# Fitting a nanobody to a VapC toxin

How can one binder satisfy a surface where acidic, basic and greasy side chains lie close together? It must cover the hydrophobic groups without stranding charges away from water or a partner. That is the problem at this site on a VapC family toxin, part of a type II toxin-antitoxin system from Streptosporangiaceae. All structures and binding effects here are computed estimates that no experiment has checked.

Target: MSAPAQERSSVRLLEEPEGPPLLPSTILIEAGWTINRHMGPAVHAQFLDLITEEFELVDLLPVDVRRMAELVRLYKDARLDPADVSVVAVAERLGITQIATIDRRDFTLIRPRHVSAFRLLPEVFV

Starting nanobody: DVQLQASGGGSVQAGGSLRLSCVASQNVSRFYVVGWYRQVPGSQRERVALIEKDRILYAGSVEGRFTISRDNAKNSIYLQMNNLKPEDSAVYYCRAINNNEYWGQGTQVTVSS

Predicted structure:
């Protein structure tokens, strides 16, 4: 398993038809920790430089944190990844239905309140 | 707490235009997010347009036809709807978010072919 593959599994993006992908700031911190630990601070700094050029950051609002608490309680048996819960809350707030992620589990389990199901990218076929 | 009053709906023929207005009881500059949603009976509300800071998001089905804006001096949020289609018929709700989420009461838009 290479570091690039693990690095991609840490990144989750909110996708819109136009404009740059949106990166929740919670993912910035989680991915940054993984990159720094596995590839060192020089690569971590390069990642941070890329963020401002390729993505648009989206911060949490208090309404998102309350929604996250609701989701954690509702799905307590699934032990959802906290970063994934934050992505769902932001997506609901912004009305975004597409998520780019390699790790699909939590996003297939959670039923968002604004759409019947997320569209996960890349798509998976037989 | 916060009151949102939506207006400007009505009936129009396909290809026509309408301008929706939403007046807030607080200065609209104090909201992190403002937007317009619409709902057809039996469906969930869907995002039509939304402003967060400098970011504006539109539903793909309205891109290029609808324009969201806000006017801090008039404490208002607007949705200019051009080239209306029958599938745009719905109740339109304005939305605002600060530490809490607020919705307007809705205004009906009906587009006839």
């Amino acid at each position: 398993m290479s570091a690039p593959a693990q690095e991609r599994s840490s990144v989750r993006l909110l996708e819109e038809p136009e404009g740059p992908p949106l990166l929740p700031s919670t993912i910035l911190i989680e991915a940054g920790w993984t990159i720094n630990r596995h590839m060192g601070p020089a690569v971590h700094a390069q990642f941070l430089d890329l963020i401002t050029e390729e993505f648009e950051l989206v911060d949490l609002l208090p309404v998102d944190v309350r929604r996250m608490a609701e989701l954690v309680r509702l799905y307590k048996d699934a032990r959802l990844d906290p970063a994934d819960v934050s992505v769902v809350a932001v997506a609901e707030r912004l009305g975004i239905t597409q998520i780019a992620t390699i790790d699909r589990r939590d996003f297939t389990l959670i039923r968002p309140r604004h759409v019947s199901a997320f569209r996960l990218l890349p798509e998976v076929f037989v | 707490d916060v009151q949102l009053q939506a207006s400007g709906g009505g009936s129009v023929q396909a290809g026509g235009s309408l301008r929706l207005s939403c007046v807030a009881s607080q200065n609209v500059s104090r909201f992190y997010v403002v937007g317009w949603y619409r709902q057809v009976p039996g469906s969930q509300r869907e995002r039509v347009a939304l402003i967060e800071k400098d970011r504006i998001l539109y539903a793909g089905s309205v891109e290029g036809r609808f324009t969201i804006s806000r006017d801090n001096a008039k404490n208002s949020i607007y949705l200019q709807m051009n080239n209306l289609k029958p599938e745009d018929s719905a109740v339109y709700y304005c939305r605002a978010i600060n530490n809490n989420e607020y919705w307007g009461q809705g205004t009906q838009v009906t587009v006839s072919s």

Numbering runs sequentially along each chain, without an antibody scheme. Substitutions are always in the nanobody, and each variant is built on and compared with the current lead, initially the starting design.

## 1. What follows from arginine 55 to serine, isoleucine 97 to alanine and asparagine 99 to tyrosine?

The variant is a poorer predicted binder, with no reliable pose. In CDR2, Arg55 forms a salt bridge with target Glu56, while in CDR3, Ile97 and Asn99 rest against target Val63 and Pro62, respectively. Shortening the first two plausibly removes both charge pairing and packing.

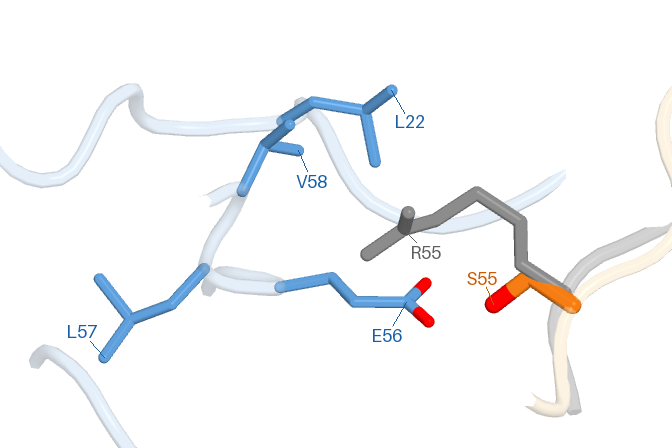
Arginine 55 to serine is overlaid on the earlier pose near target Leu22 and Glu56, with the old side chain gray, the new orange and the target blue. In every panel, a dashed line is a polar contact in that particular model; the text follows the consensus of the predictions, so the two can differ.

## 2. How do tyrosine 32 to aspartate, isoleucine 97 to valine and asparagine 100 to tyrosine fare?

Together they are predicted to be advantageous, and this variant becomes the current lead. Asp32 in CDR1 still lies against target Leu61. Val97 keeps target Val63 but loses Arg93, and CDR3's Tyr100 only grazes target Arg66, as asparagine did. These contacts do not explain the gain.

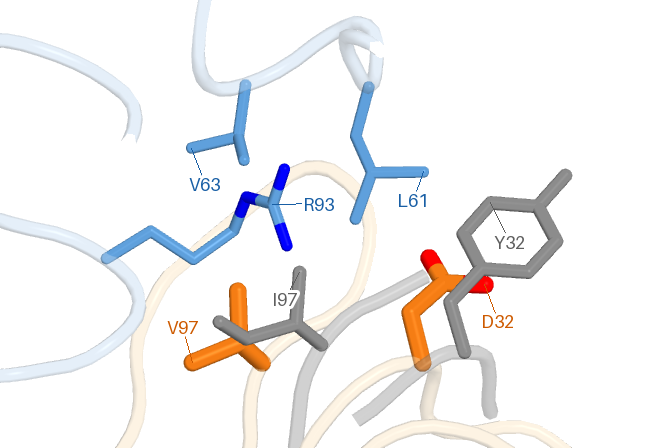
Isoleucine 97 to valine and tyrosine 32 to aspartate appear with target Leu61, Val63 and Arg93.

## 3. What about leucine 50 to glutamine with tyrosine 100 to phenylalanine?

This pair is predicted to be severely damaging, leaving the pose uncertain. Leu50 in CDR2 covers target Leu94, a hydrophobic contact that probably suits a polar amide badly. The loss of Tyr100's hydroxyl may also contribute.

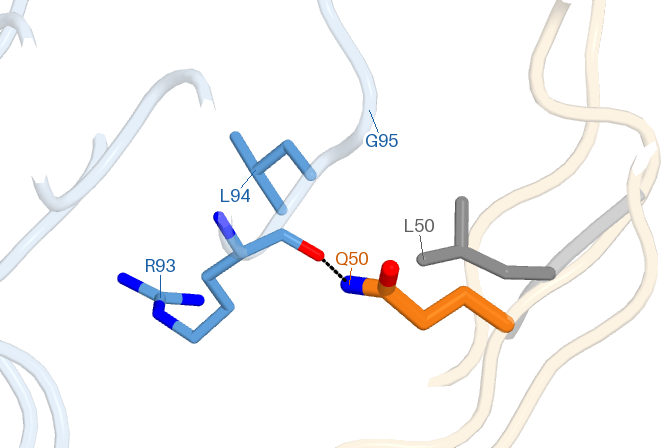
Leucine 50 to glutamine is shown near target Leu94.

## 4. What do arginine 55 to isoleucine and arginine 95 to tryptophan do?

The result is a far poorer predicted binder that cannot be placed with confidence. Isoleucine cannot reproduce Arg55's salt bridge or its hydrogen bond to the backbone of target Leu57. Bulky tryptophan may also disturb the bond from CDR3's Arg95 to the backbone of target Arg93.

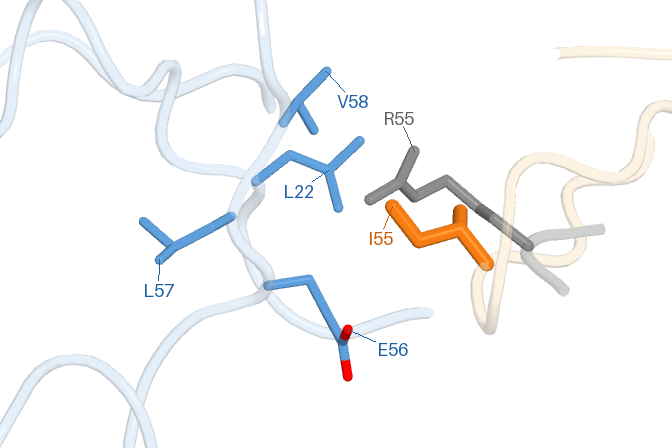
Arginine 55 to isoleucine is shown beside target Glu56 and Leu57.

## 5. Where do arginine 95 to serine and tyrosine 100 to leucine take the design?

The modelled interface deteriorates sharply, and no dependable pose emerges. Serine is probably too short for Arg95's bond to the target backbone, although Tyr100's ring disappears at the same time.

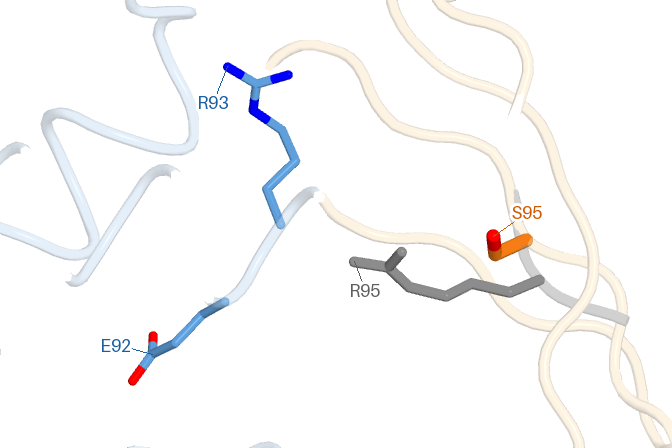
Arginine 95 to serine appears with target Glu92 and Arg93.

## 6. What comes of aspartate 32 to glycine, arginine 55 to isoleucine and leucine 57 to aspartate?

The combination is predicted to be highly damaging, and its placement is unresolved. Glycine offers target Leu61 no side chain, and Arg55's charge is gone. In CDR2, Leu57 lies against target Glu16 and Ile96, where aspartate would face a like charge and a greasy neighbour.

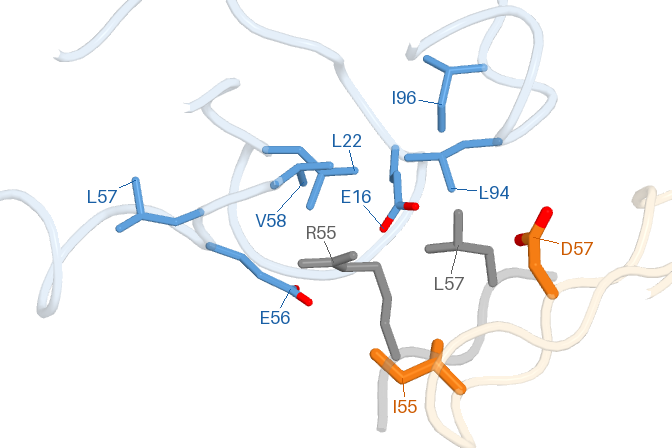
Arginine 55 to isoleucine and leucine 57 to aspartate are drawn with target Glu16, Glu56 and Ile96.

## 7. How does the design respond to leucine 50 to methionine and leucine 57 to histidine?

It becomes a much poorer predicted binder, without a trustworthy pose. Methionine may fit target Leu94 less snugly than branched leucine, or histidine's polar ring may sit badly beside target Ile96.

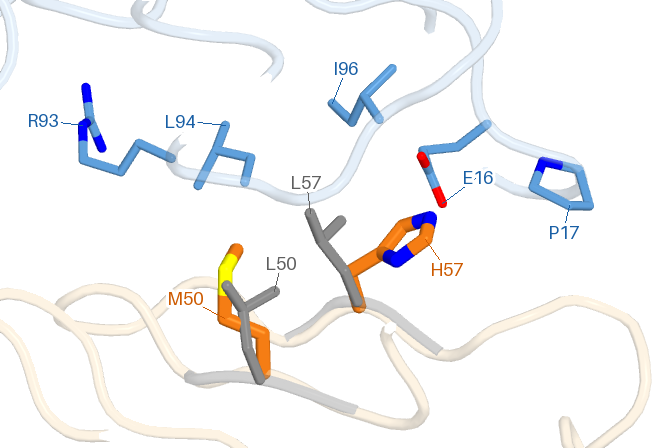
Leucine 57 to histidine and leucine 50 to methionine are overlaid on the earlier pose near target Glu16, Leu94 and Ile96.

## 8. What happens with arginine 30 to serine and glutamate 52 to tyrosine?

The modelled interface improves greatly, making this the current lead. Position 30 in CDR1 has no stable target contact either way. In CDR2, Glu52 paired with target Arg93 and touched Leu94, whereas Tyr52 covers both Val58 and Leu94. Binder Asp32 now takes over the salt bridge, and Arg55 trades its backbone bond from target Leu57 to Glu18.

Better hydrophobic coverage with Arg93 still paired is a plausible explanation, though neither substitution is tested alone.

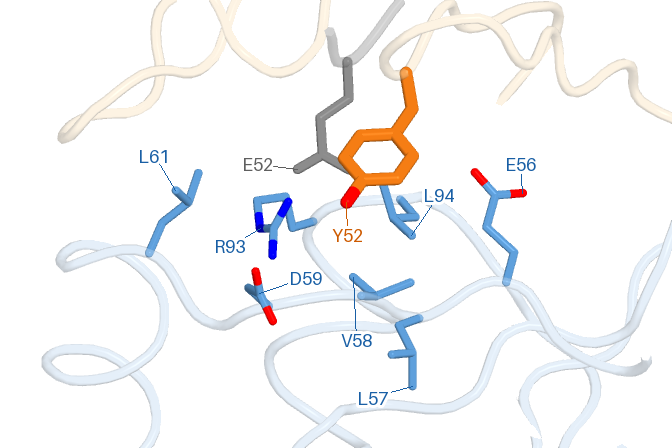
Glutamate 52 to tyrosine is shown among target Val58, Arg93 and Leu94.

## 9. What results from leucine 50 to valine, arginine 95 to tyrosine and asparagine 98 to arginine?

The trio is predicted to be damaging. Shorter Val50 hardly reaches target Leu94, and Tyr95 keeps the backbone bond to target Arg93 but not the packing. Position 98 in CDR3 stays peripheral, while Asn99 loses target Pro62. Looser packing may be responsible.

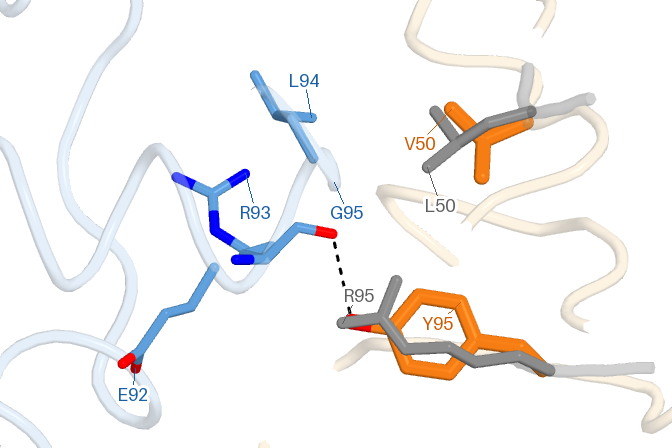
Arginine 95 to tyrosine and leucine 50 to valine appear with target Arg93 and Leu94.

## 10. What about tyrosine 100 to leucine with glutamate 101 to alanine?

This is a poorer predicted binder. In the current lead, Tyr100 now rests on target Arg66, which leucine only brushes. Alanine removes the salt bridge from CDR3's Glu101 to target Arg113, and binder Arg95 also lets go of target Arg93.

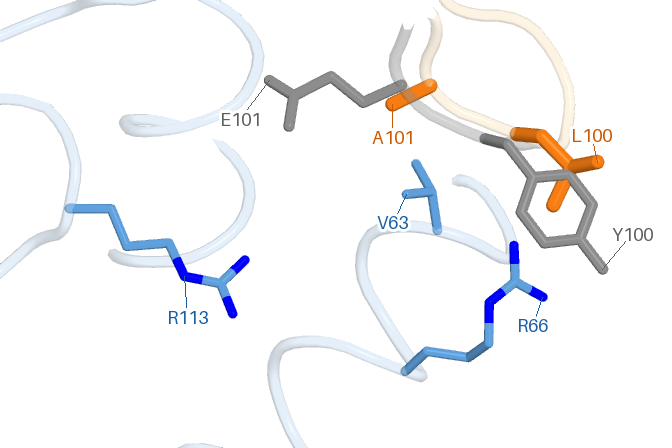
Tyrosine 100 to leucine and glutamate 101 to alanine are drawn with target Val63, Arg66 and Arg113.

## 11. How do asparagine 98 to tryptophan and tyrosine 100 to isoleucine fare?

The modelled interface deteriorates. Despite its size, Trp98 merely skims target Val63. Ile100 makes little contact with target Arg66, and Asn99 leaves target Pro62. A flat ring at 100 may suit the arginine better than a branched chain.

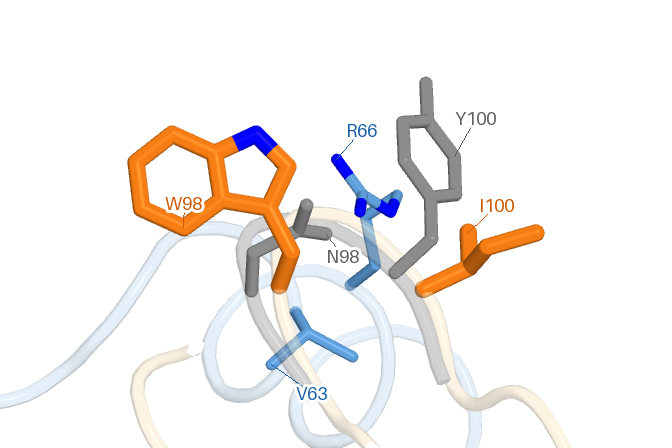
Tyrosine 100 to isoleucine and asparagine 98 to tryptophan appear near target Val63 and Arg66.

## 12. What do tyrosine 52 to asparagine and leucine 57 to asparagine do?

They are predicted to be very damaging. Asn52 keeps target Leu94 but loses Val58, Asn57 loses target Ile96, and Asp32's salt bridge breaks. Target Glu16 gains a hydrogen bond from Asn57 and a salt bridge from Arg55, but these polar contacts apparently cannot make up the losses.

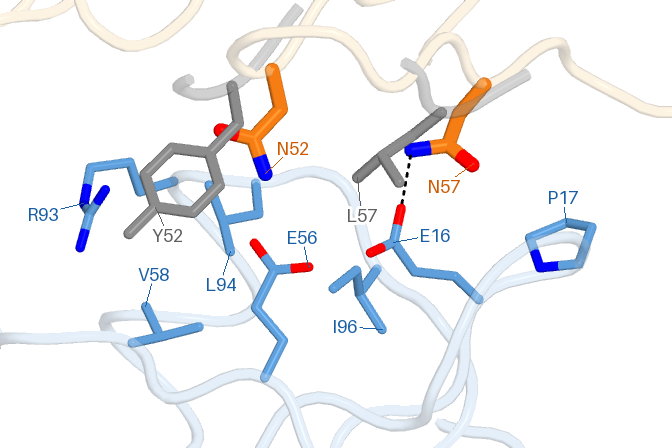
Tyrosine 52 and leucine 57, each changed to asparagine, are shown with target Glu16, Val58, Leu94 and Ile96.

## 13. What follows from valine 33 to threonine and leucine 57 to methionine?

The variant is a better predicted binder and becomes the current lead. Thr33 in CDR1 grazes target Arg93 and Leu94, just as valine did. Met57 stays against target Glu16 but gives up Ile96, so the contacts leave the improvement unexplained.

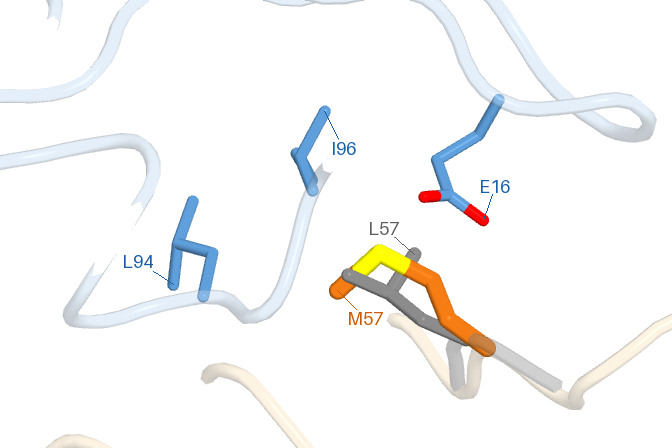
Leucine 57 to methionine is drawn with target Glu16, Leu94 and Ile96.

## 14. What comes of leucine 50 to isoleucine, tyrosine 52 to glutamine and asparagine 98 to valine?

The modelled interface deteriorates markedly. Ile50 and Gln52 both still meet target Leu94, and Val98 remains marginal. However, position 52 loses target Val58, and Asn99 loses target Pro62. The first loss echoes variant 12, suggesting that the ring's breadth matters.

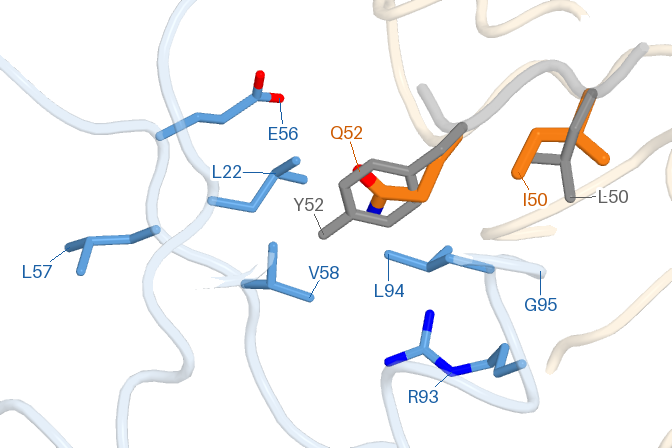
Tyrosine 52 to glutamine and leucine 50 to isoleucine appear near target Val58 and Leu94.

## 15. What happens with leucine 50 to valine and arginine 55 to tyrosine?

The variant is a far poorer predicted binder. Val50 retains target Leu94 this time, so suspicion falls on position 55. Tyrosine touches target Pro20 and Glu56, but forfeits arginine's salt bridge and its backbone bonds to target Glu18 and Pro20. Framework Arg47 also loses its backbone bond to target Leu94.

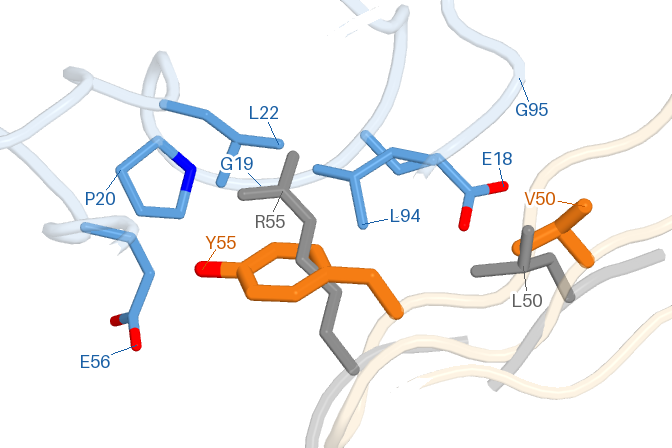
Arginine 55 to tyrosine and leucine 50 to valine are shown with target Glu18, Pro20, Glu56 and Leu94.

## 16. How about tyrosine 52 to arginine with arginine 55 to valine?

Heavy damage is predicted, and no convincing pose remains. Arg52 would bring positive charge to a hydrophobic patch near target Arg93, while Val55 cannot pair with target Glu56.

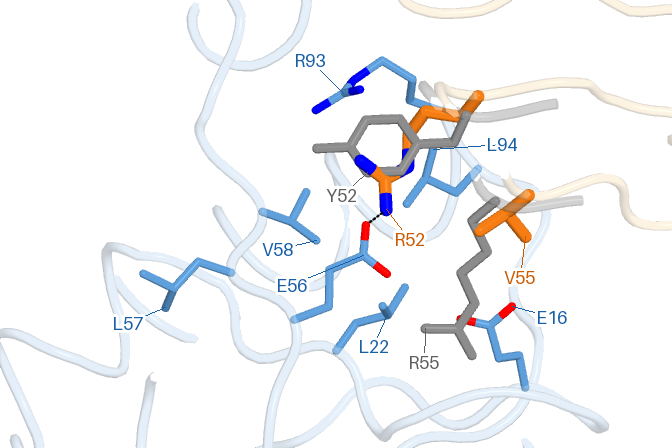
Tyrosine 52 to arginine and arginine 55 to valine are drawn with target Glu56, Val58 and Arg93.

## 17. What results from aspartate 32 to tyrosine and threonine 33 to valine?

With these starting residues restored, the modelled interface deteriorates steeply. Tyr32 still meets target Leu61 but cannot form the salt bridge to Arg93, which Val97 also stops touching. Position 33's contacts are unchanged, pointing to the lost charge pair as the likelier cause.

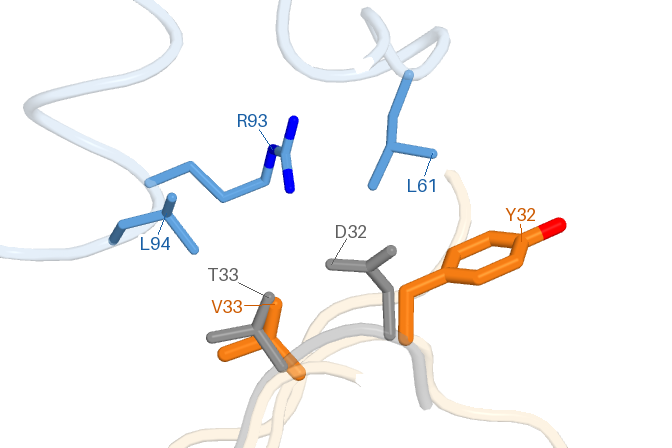
Aspartate 32 to tyrosine and threonine 33 to valine appear with target Leu61, Arg93 and Leu94.

## What does this target want?

Variant 13 is the best overall, carrying Ser30, Asp32, Thr33, Tyr52, Met57, Val97 and Tyr100. It is a far better predicted binder than the start, with moderate confidence in its interface.

Final nanobody: DVQLQASGGGSVQAGGSLRLSCVASQNVSSFDTVGWYRQVPGSQRERVALIYKDRIMYAGSVEGRFTISRDNAKNSIYLQMNNLKPEDSAVYYCRAVNNYEYWGQGTQVTVSS

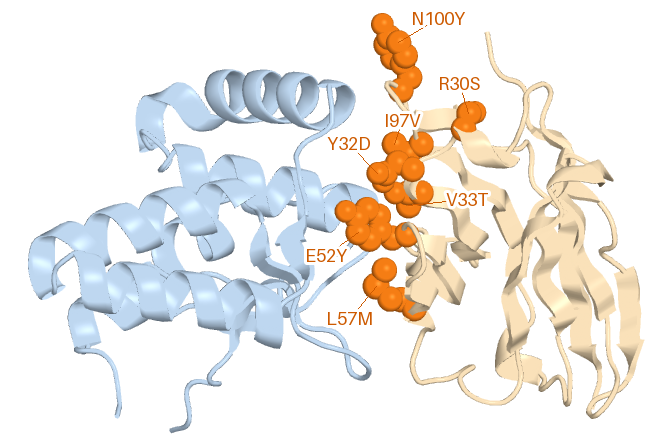
The final complex shows the target in pale blue and the binder in pale orange, with changed side chains as orange spheres.

Because the substitutions come in groups, individual preferences are inferences. The predictions favor leucine at 50 and tyrosine at 52 over target Leu94, with the ring extending to Val58 and aspartate at 32 pairing with target Arg93. They favor arginine at 55 for target Glu56 and the nearby backbone, arginine at 95 against target Arg93, a nonpolar chain at 57, and tyrosine at 100 on target Arg66. Framework Gln44 and Arg47, never varied, add hydrogen bonds to the target backbone, and Arg47 pairs with target Glu16.

The models argue against replacing Arg55, putting polar residues at 50 or 57, giving up the ring at 52, or leaving target Arg93 without an acidic partner.